The target is a DUF1841 domain-containing protein from Verrucomicrobiota.

Target sequence: MMNLEQLSGALVQMGCPPGKSPEMAAQLDRRARQLAEQLQGRTYEEALLHLLTLMRQGWAAKERNGEPPPGMNTFP

Starting binder: MSFEEFKARADKKVEEIKTSPDGEKVADELFEELKEAGEKMEKKGDVFILLALLIEADEAADALSNKKLKKKFRKLAAKLEKIAERIASQ

A model of the two together, with the target as the first chain:
Amino acid sequence: MMNLEQLSGALVQMGCPPGKSPEMAAQLDRRARQLAEQLQGRTYEEALLHLLTLMRQGWAAKERNGEPPPGMNTFP
Amino acid sequence: MSFEEFKARADKKVEEIKTSPDGEKVADELFEELKEAGEKMEKKGDVFILLALLIEADEAADALSNKKLKKKFRKLAAKLEKIAERIASQ
């Protein structure tokens, strides 16, 4: 099981700015816990791996296009 | 407005839903904000912000006792999650 420090480090390796990675890790942890509590039968680990895969894919796409990483956009 | 400012405002509104006698009015405001932000982040393909929005939607649903409003937020959270999954798989 990955703790929040390990999760934050994994996010940095995927392209998350180090100043944002602890918050992103906390949000992934929160969502994984939400998913594990739903009736869908996912474990925390399965939910977390799913979420990390989504983030990795989203950051890889942005990096290929030269766009800012996810989480860096502003709201008008 | 930055993501951090938006999230802080949304967290505050979720707390007001729990504590205020006007909680359902606050919920209506929050729903529209999350929906509009979701549409913008879908266009930008921002999976992380979409994830943050759906977290707030499910927390708003958890905070509500009104079954109709709860269901509205659950549906929004599910829609945002499907959008994020579609974007990530492209």

All structures and binding effects described here are inferred by computation, and none is measured.

## Mutant 1: E59D

E59D shortens a glutamate in the binder's third helix that forms a salt bridge with target R30. Following this swap, the target is predicted to be bound less well than by the starting design, which is the first baseline. The mutant has no reliably modelled pose. Since the charge is retained, reduced reach may be the difficulty in these surroundings.

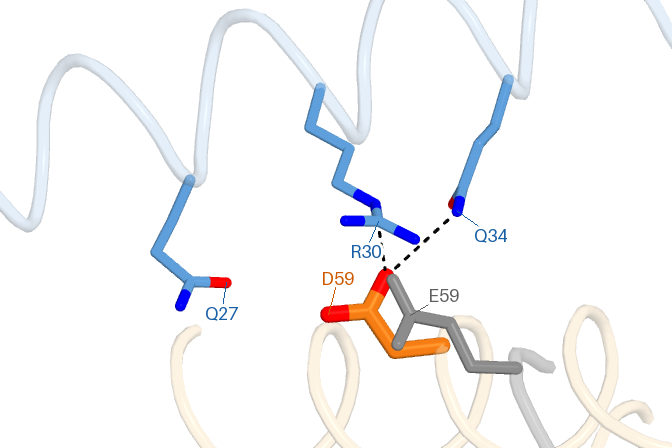
E59D beside target Q27, R30 and Q34, with the old side chain gray, the new one orange and target residues blue. Dashes in these pictures mark polar contacts in a single prediction; the text follows the consensus of the predictions, so the two can differ.

## Mutant 2: E81Q

Binder E81, in the fourth helix, forms a salt bridge with target R31. Once the neutral amide of E81Q is in place, predicted affinity is about unchanged, and the baseline stays. The new contacts are uncertain, but the result suggests that this negative charge is dispensable.

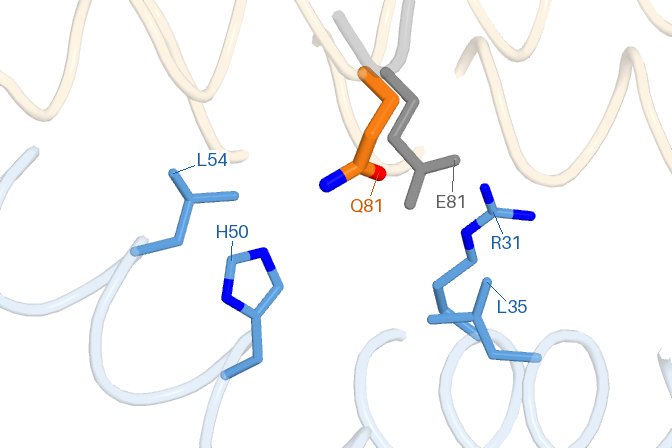
E81Q with target R31, L35, H50 and L54.

## Mutant 3: F48I

Binder F48, in the third helix, nestles among target M24, Q27, M55, P70 and G71. With F48I, the binder is expected to hold the target less avidly. No dependable pose emerges, though a smaller, branched side chain probably cannot span the target's helices and loop as the ring does.

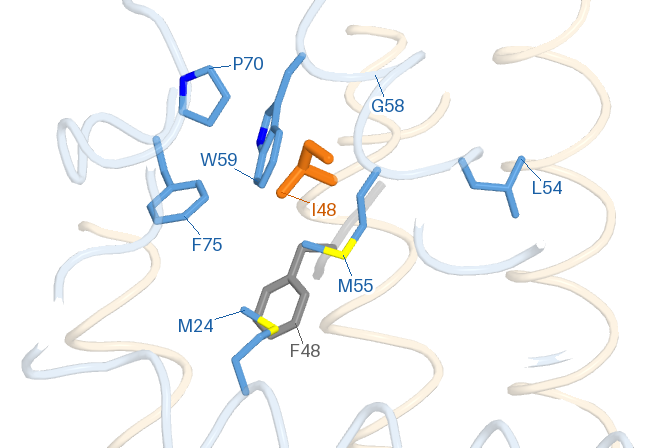
F48I amid target M24, M55, P70 and their neighbours.

## Mutant 4: F6D

F6D puts a carboxylate in the binder's first helix, replacing a ring that rests against target F75. The computed change in binding is a decrease. The mutant cannot be placed with confidence; presumably aspartate gives up nonpolar contact and is costly to strip of water beside F75.

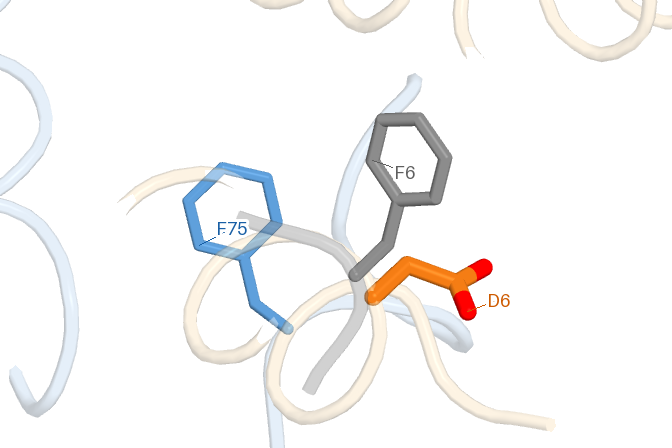
F6D next to target F75.

## Mutant 5: E59Q

E59Q keeps the length of binder E59 but removes the charge that pairs with target R30. Following the swap, the target is predicted to be bound more weakly than by the baseline. The geometry is unresolved, but loss of the salt bridge is a plausible cause.

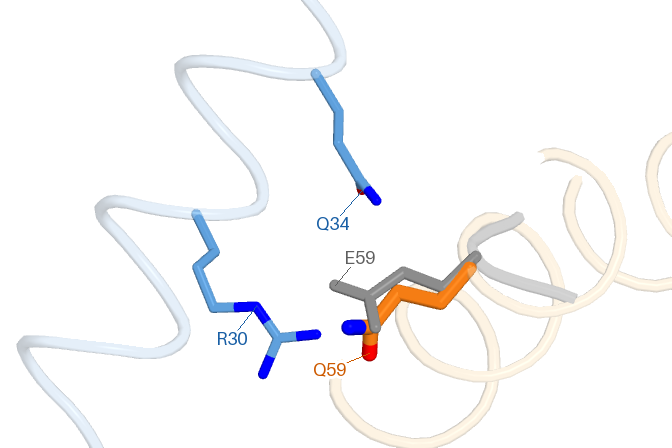
E59Q laid onto the baseline pose, near target R30 and Q34.

## Mutant 6: A37Y

Binder A37, in the second helix, touches target F75. Once A37Y is in the sequence, modelled affinity is lower. There is no trustworthy pose to inspect, but tyrosine may crowd the space that a methyl group leaves for the target's ring.

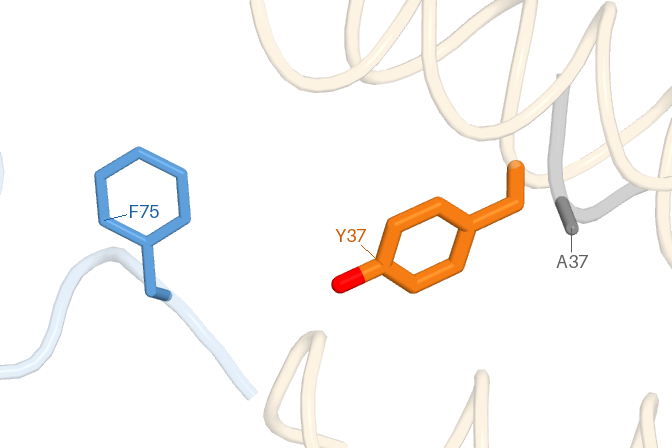
A37Y beside target F75.

## Mutant 7: D46P

In the loop before the binder's third helix, D46 lies against target P70 and hydrogen bonds to target N73 and the backbone of G71. With D46P, the binder is predicted to bind less avidly, and its placement is uncertain. Proline's side chain cannot make those hydrogen bonds, and its rigid ring may also distort the turn.

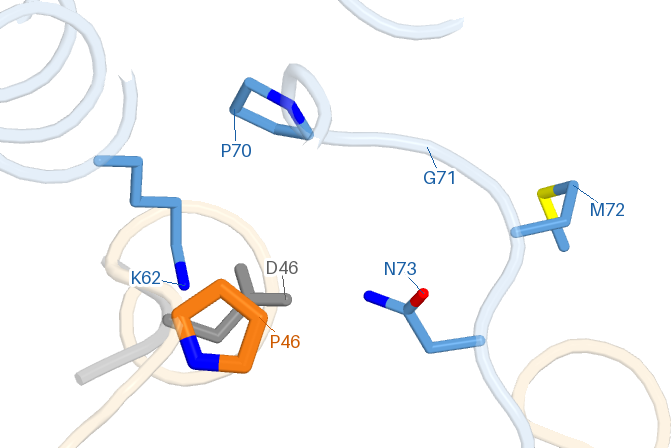
D46P with target K62 and the loop from P70 to N73.

## Mutant 8: E81R

E81R reverses the charge of a binder residue paired with target R31. The predicted effect is a decrease in binding, so the starting design remains the baseline. No firm pose is available. Because neutral glutamine is tolerated here, repulsion or bulk is a likelier cause than the missing salt bridge.

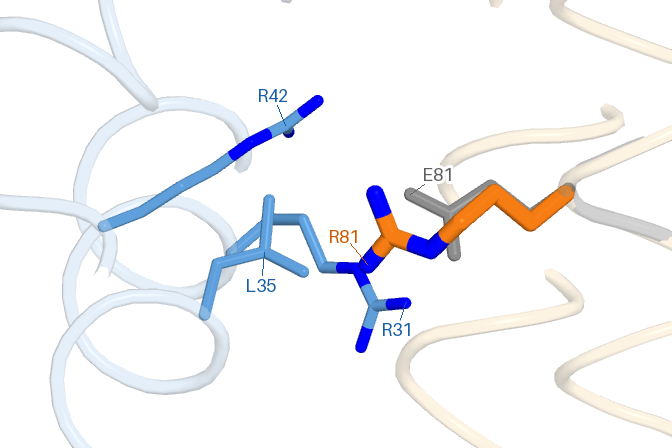
E81R laid onto the baseline pose, near target R31, L35 and R42.

## Mutant 9: I55V

I55V trims a side chain in the binder's third helix that meets target Q27 and R31. Following this swap, the target is expected to be bound about as well as by the baseline, which stays. V55 touches target R30, R31 and Q34, with a backbone hydrogen bond to Q34. Binder A52 now meets target Q27, and binder Q90 gains a backbone hydrogen bond with target R64. These contacts may offset the lost carbon.

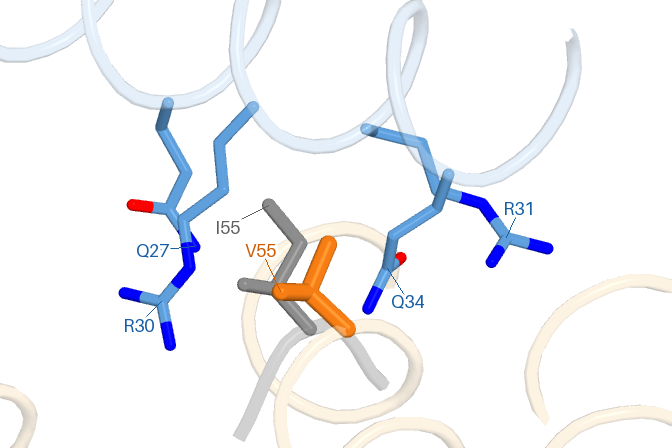
I55V among target Q27, R30, R31 and Q34.

## Mutant 10: F3L

Binder F3, in the first helix, leans on target F75. Once F3L is in the sequence, predicted affinity is higher, and this mutant becomes the baseline.

Leucine keeps the F75 contact. Elsewhere, binder K7 gains a hydrogen bond to target Q27, binder G45 a backbone hydrogen bond with target K62, and binder F48 a contact with target E23. The smaller nonpolar side chain may let the surrounding surfaces settle together.

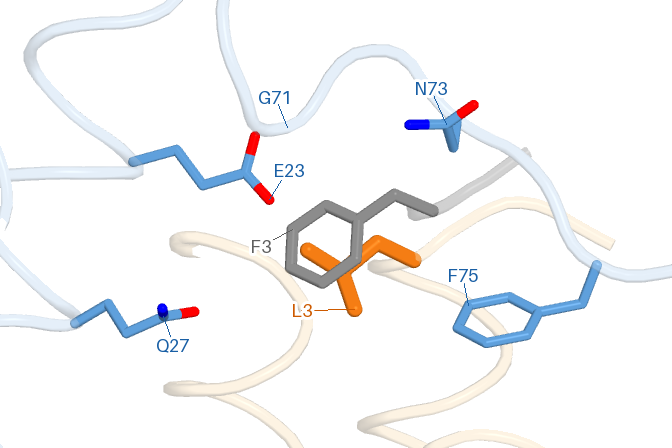
F3L with target E23, Q27, G71, N73 and F75.

## Mutant 11: L54A and E59D

Both swaps shorten side chains in the binder's third helix, where L54 rests on target R31 and E59 pairs with target R30. With L54A and E59D, the binder is predicted to bind far more avidly, and both enter the baseline.

A54 only grazes target R31 and Q34, while D59 keeps the R30 salt bridge and adds a hydrogen bond to Q34. Among other shifts, binder D11 loses a salt bridge to R30. Less bulk at position 54 may let the helix sit where aspartate reaches its partners. That would fit the poorer showing of E59D alone in the starting design, but neither swap is tested singly on this baseline, so the credit belongs to the pair.

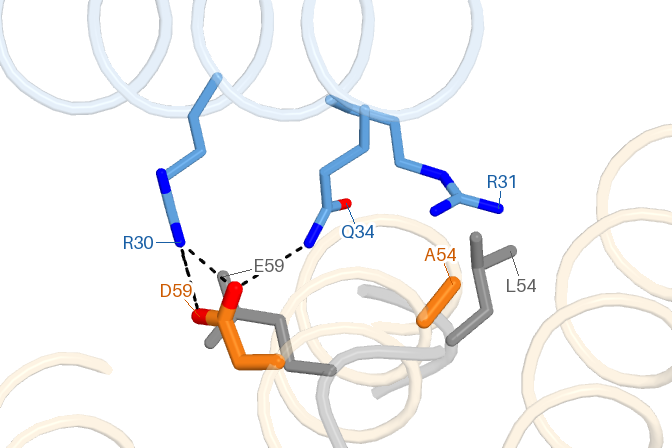
L54A and E59D facing target R30, R31 and Q34.

## Mutant 12: A54Q and R74P

Binder A54 lightly brushes target R31 and Q34, and binder R74, in the fourth helix, just reaches target Q38. For A54Q with R74P, the computed change in binding is essentially none, and neither is kept.

Q54 lies against target R31 and hydrogen bonds to it, whereas P74 makes no lasting contact. Binder M1 loses its backbone hydrogen bond with target F75. A useful new bond might be balanced by the cost of proline in a helix, though the effects cannot be separated.

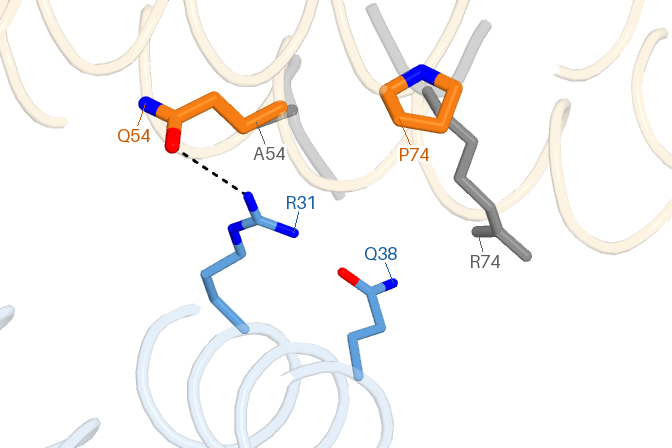
A54Q and R74P with target R31 and Q38.

## Mutant 13: M41Q and E85L

Binder M41, in the second helix, touches target N73 and F75. Binder E85, in the fourth, contacts target H50 and L54 and hydrogen bonds to the histidine. Following M41Q and E85L, the target is predicted to be bound about as well as before, and the baseline stands.

Q41 merely skims target P76, and L85 retains only target L54. Gains elsewhere, including binder V47 against target M55, may compensate, or the lost contacts may contribute little.

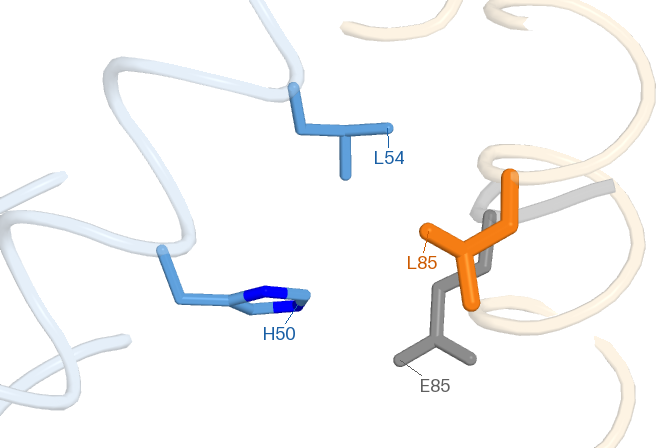
E85L beside target H50 and L54.

## Mutant 14: E81Q

Binder E81 still forms its salt bridge with target R31 in the baseline carrying F3L, L54A and E59D. Once E81Q is added, modelled affinity is higher, and the swap is carried forward.

Q81 holds R31 through a hydrogen bond instead. The same swap makes little difference in the starting design, so its value appears to depend on context. With binder D58 also pairing with R31, a neutral partner may suffice and cost less to desolvate, but the contacts do not explain why the two backgrounds differ.

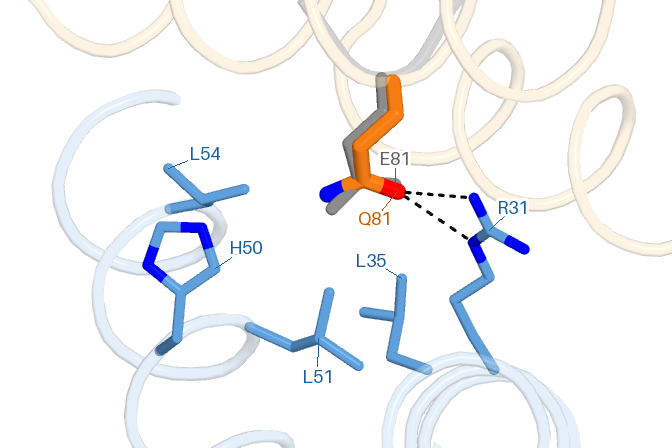
E81Q with target R31, L35, H50, L51 and L54.

## Mutant 15: E4F and A77L

Binder E4, in the first helix, forms a salt bridge with target K20, while binder A77, in the fourth, scarcely reaches target R31. With E4F and A77L, the binder is expected to bind far less avidly, and no reliable pose is found. Loss of the ion pair, crowding near R31, or both could be responsible.

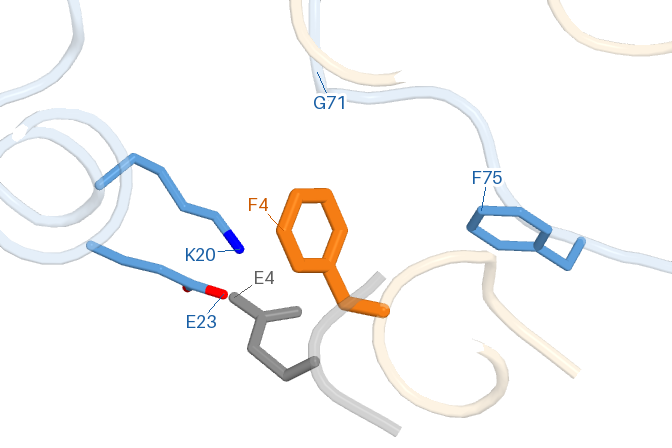
E4F laid onto the baseline pose, near target K20, E23, G71 and F75.

## Mutant 16: F48V and D58S

In the binder's third helix, F48 contacts target M24, Q27, L28, M55, P70 and G71, while D58 pairs with target R31 and hydrogen bonds to target Q38. For F48V with D58S, the predicted change is a large decrease in binding, and the pose is undetermined. The result agrees with F48I in suggesting a need for the ring, but serine also gives up charge and reach, so neither swap can be blamed alone.

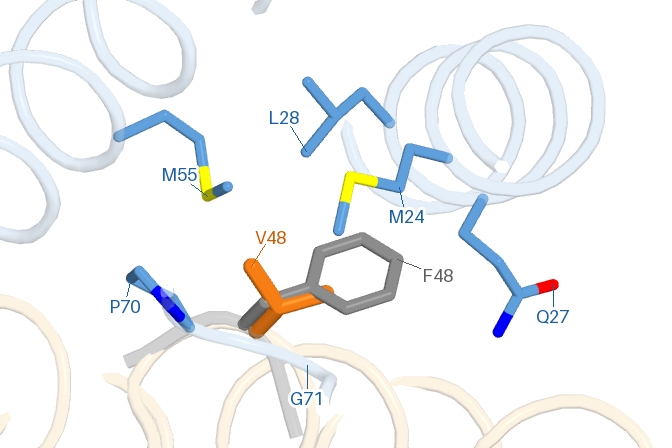
F48V laid onto the baseline pose, among target M24, Q27, L28, M55, P70 and G71.

## Mutant 17: M1Q and L51V

The backbone of binder M1 hydrogen bonds to that of target F75, and binder L51, in the third helix, touches the target's own L51. Following M1Q and L51V, the target is predicted to be bound about as well as by the baseline, and neither swap is kept.

Q1 preserves the backbone bond, which needs no particular side chain, and also rests against F75. V51 meets target R31 instead of its former partner, perhaps a roughly even exchange.

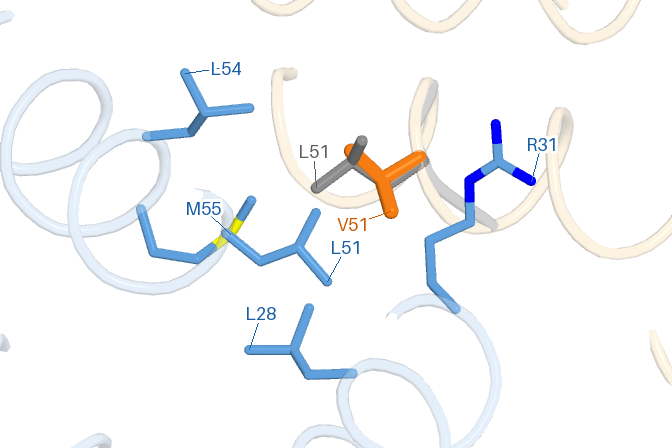
Binder L51V with target L28, R31, L51, L54 and M55.

## The resulting design

The best design overall is mutant 14, which carries F3L, L54A, E59D and E81Q and is predicted to bind far better than the starting design.

Final binder: MSLEEFKARADKKVEEIKTSPDGEKVADELFEELKEAGEKMEKKGDVFILLALAIEADDAADALSNKKLKKKFRKLAAKLQKIAERIASQ

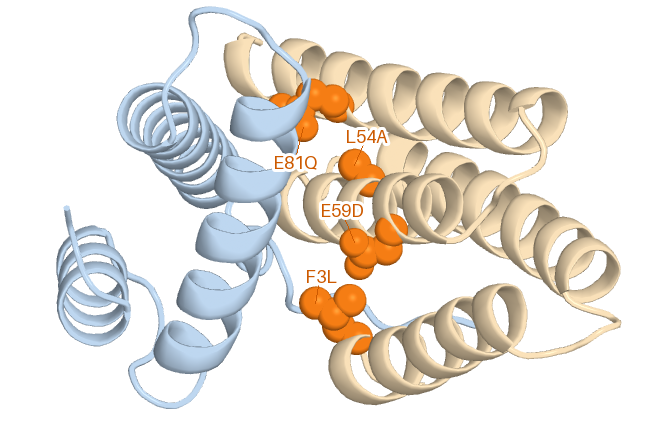
The whole final complex, with the target pale blue, the binder pale orange and the side chains changed by F3L, L54A, E59D and E81Q as orange spheres.

## What the target wants

The predictions favor a nonpolar cradle for target F75, built from binder L3, F6, A37 and I49. Leucine is preferred to phenylalanine at position 3, with a ring at 6 and a small side chain at 37. Nearby, they favor aromatic binder F48 between the target's helices and loop, and binder D46 to hydrogen bond to that loop.

Opposite target R30 and R31, the favored binder combines acidic D58 and D59 with small A54 and neutral Q81. These are best taken together, since D59 and Q81 bring no predicted gain singly in the starting design. Binder positions 1, 41, 51, 55 and 85 appear more forgiving.

The predictions argue against aspartate at binder position 6, tyrosine at 37, proline at 46, a smaller branched residue at 48, loss of charge at 59 and positive charge at 81. On the less certain evidence of paired swaps, they also favor keeping position 77 small and preserving the salt bridges from binder E4 and D58 to target K20 and R31.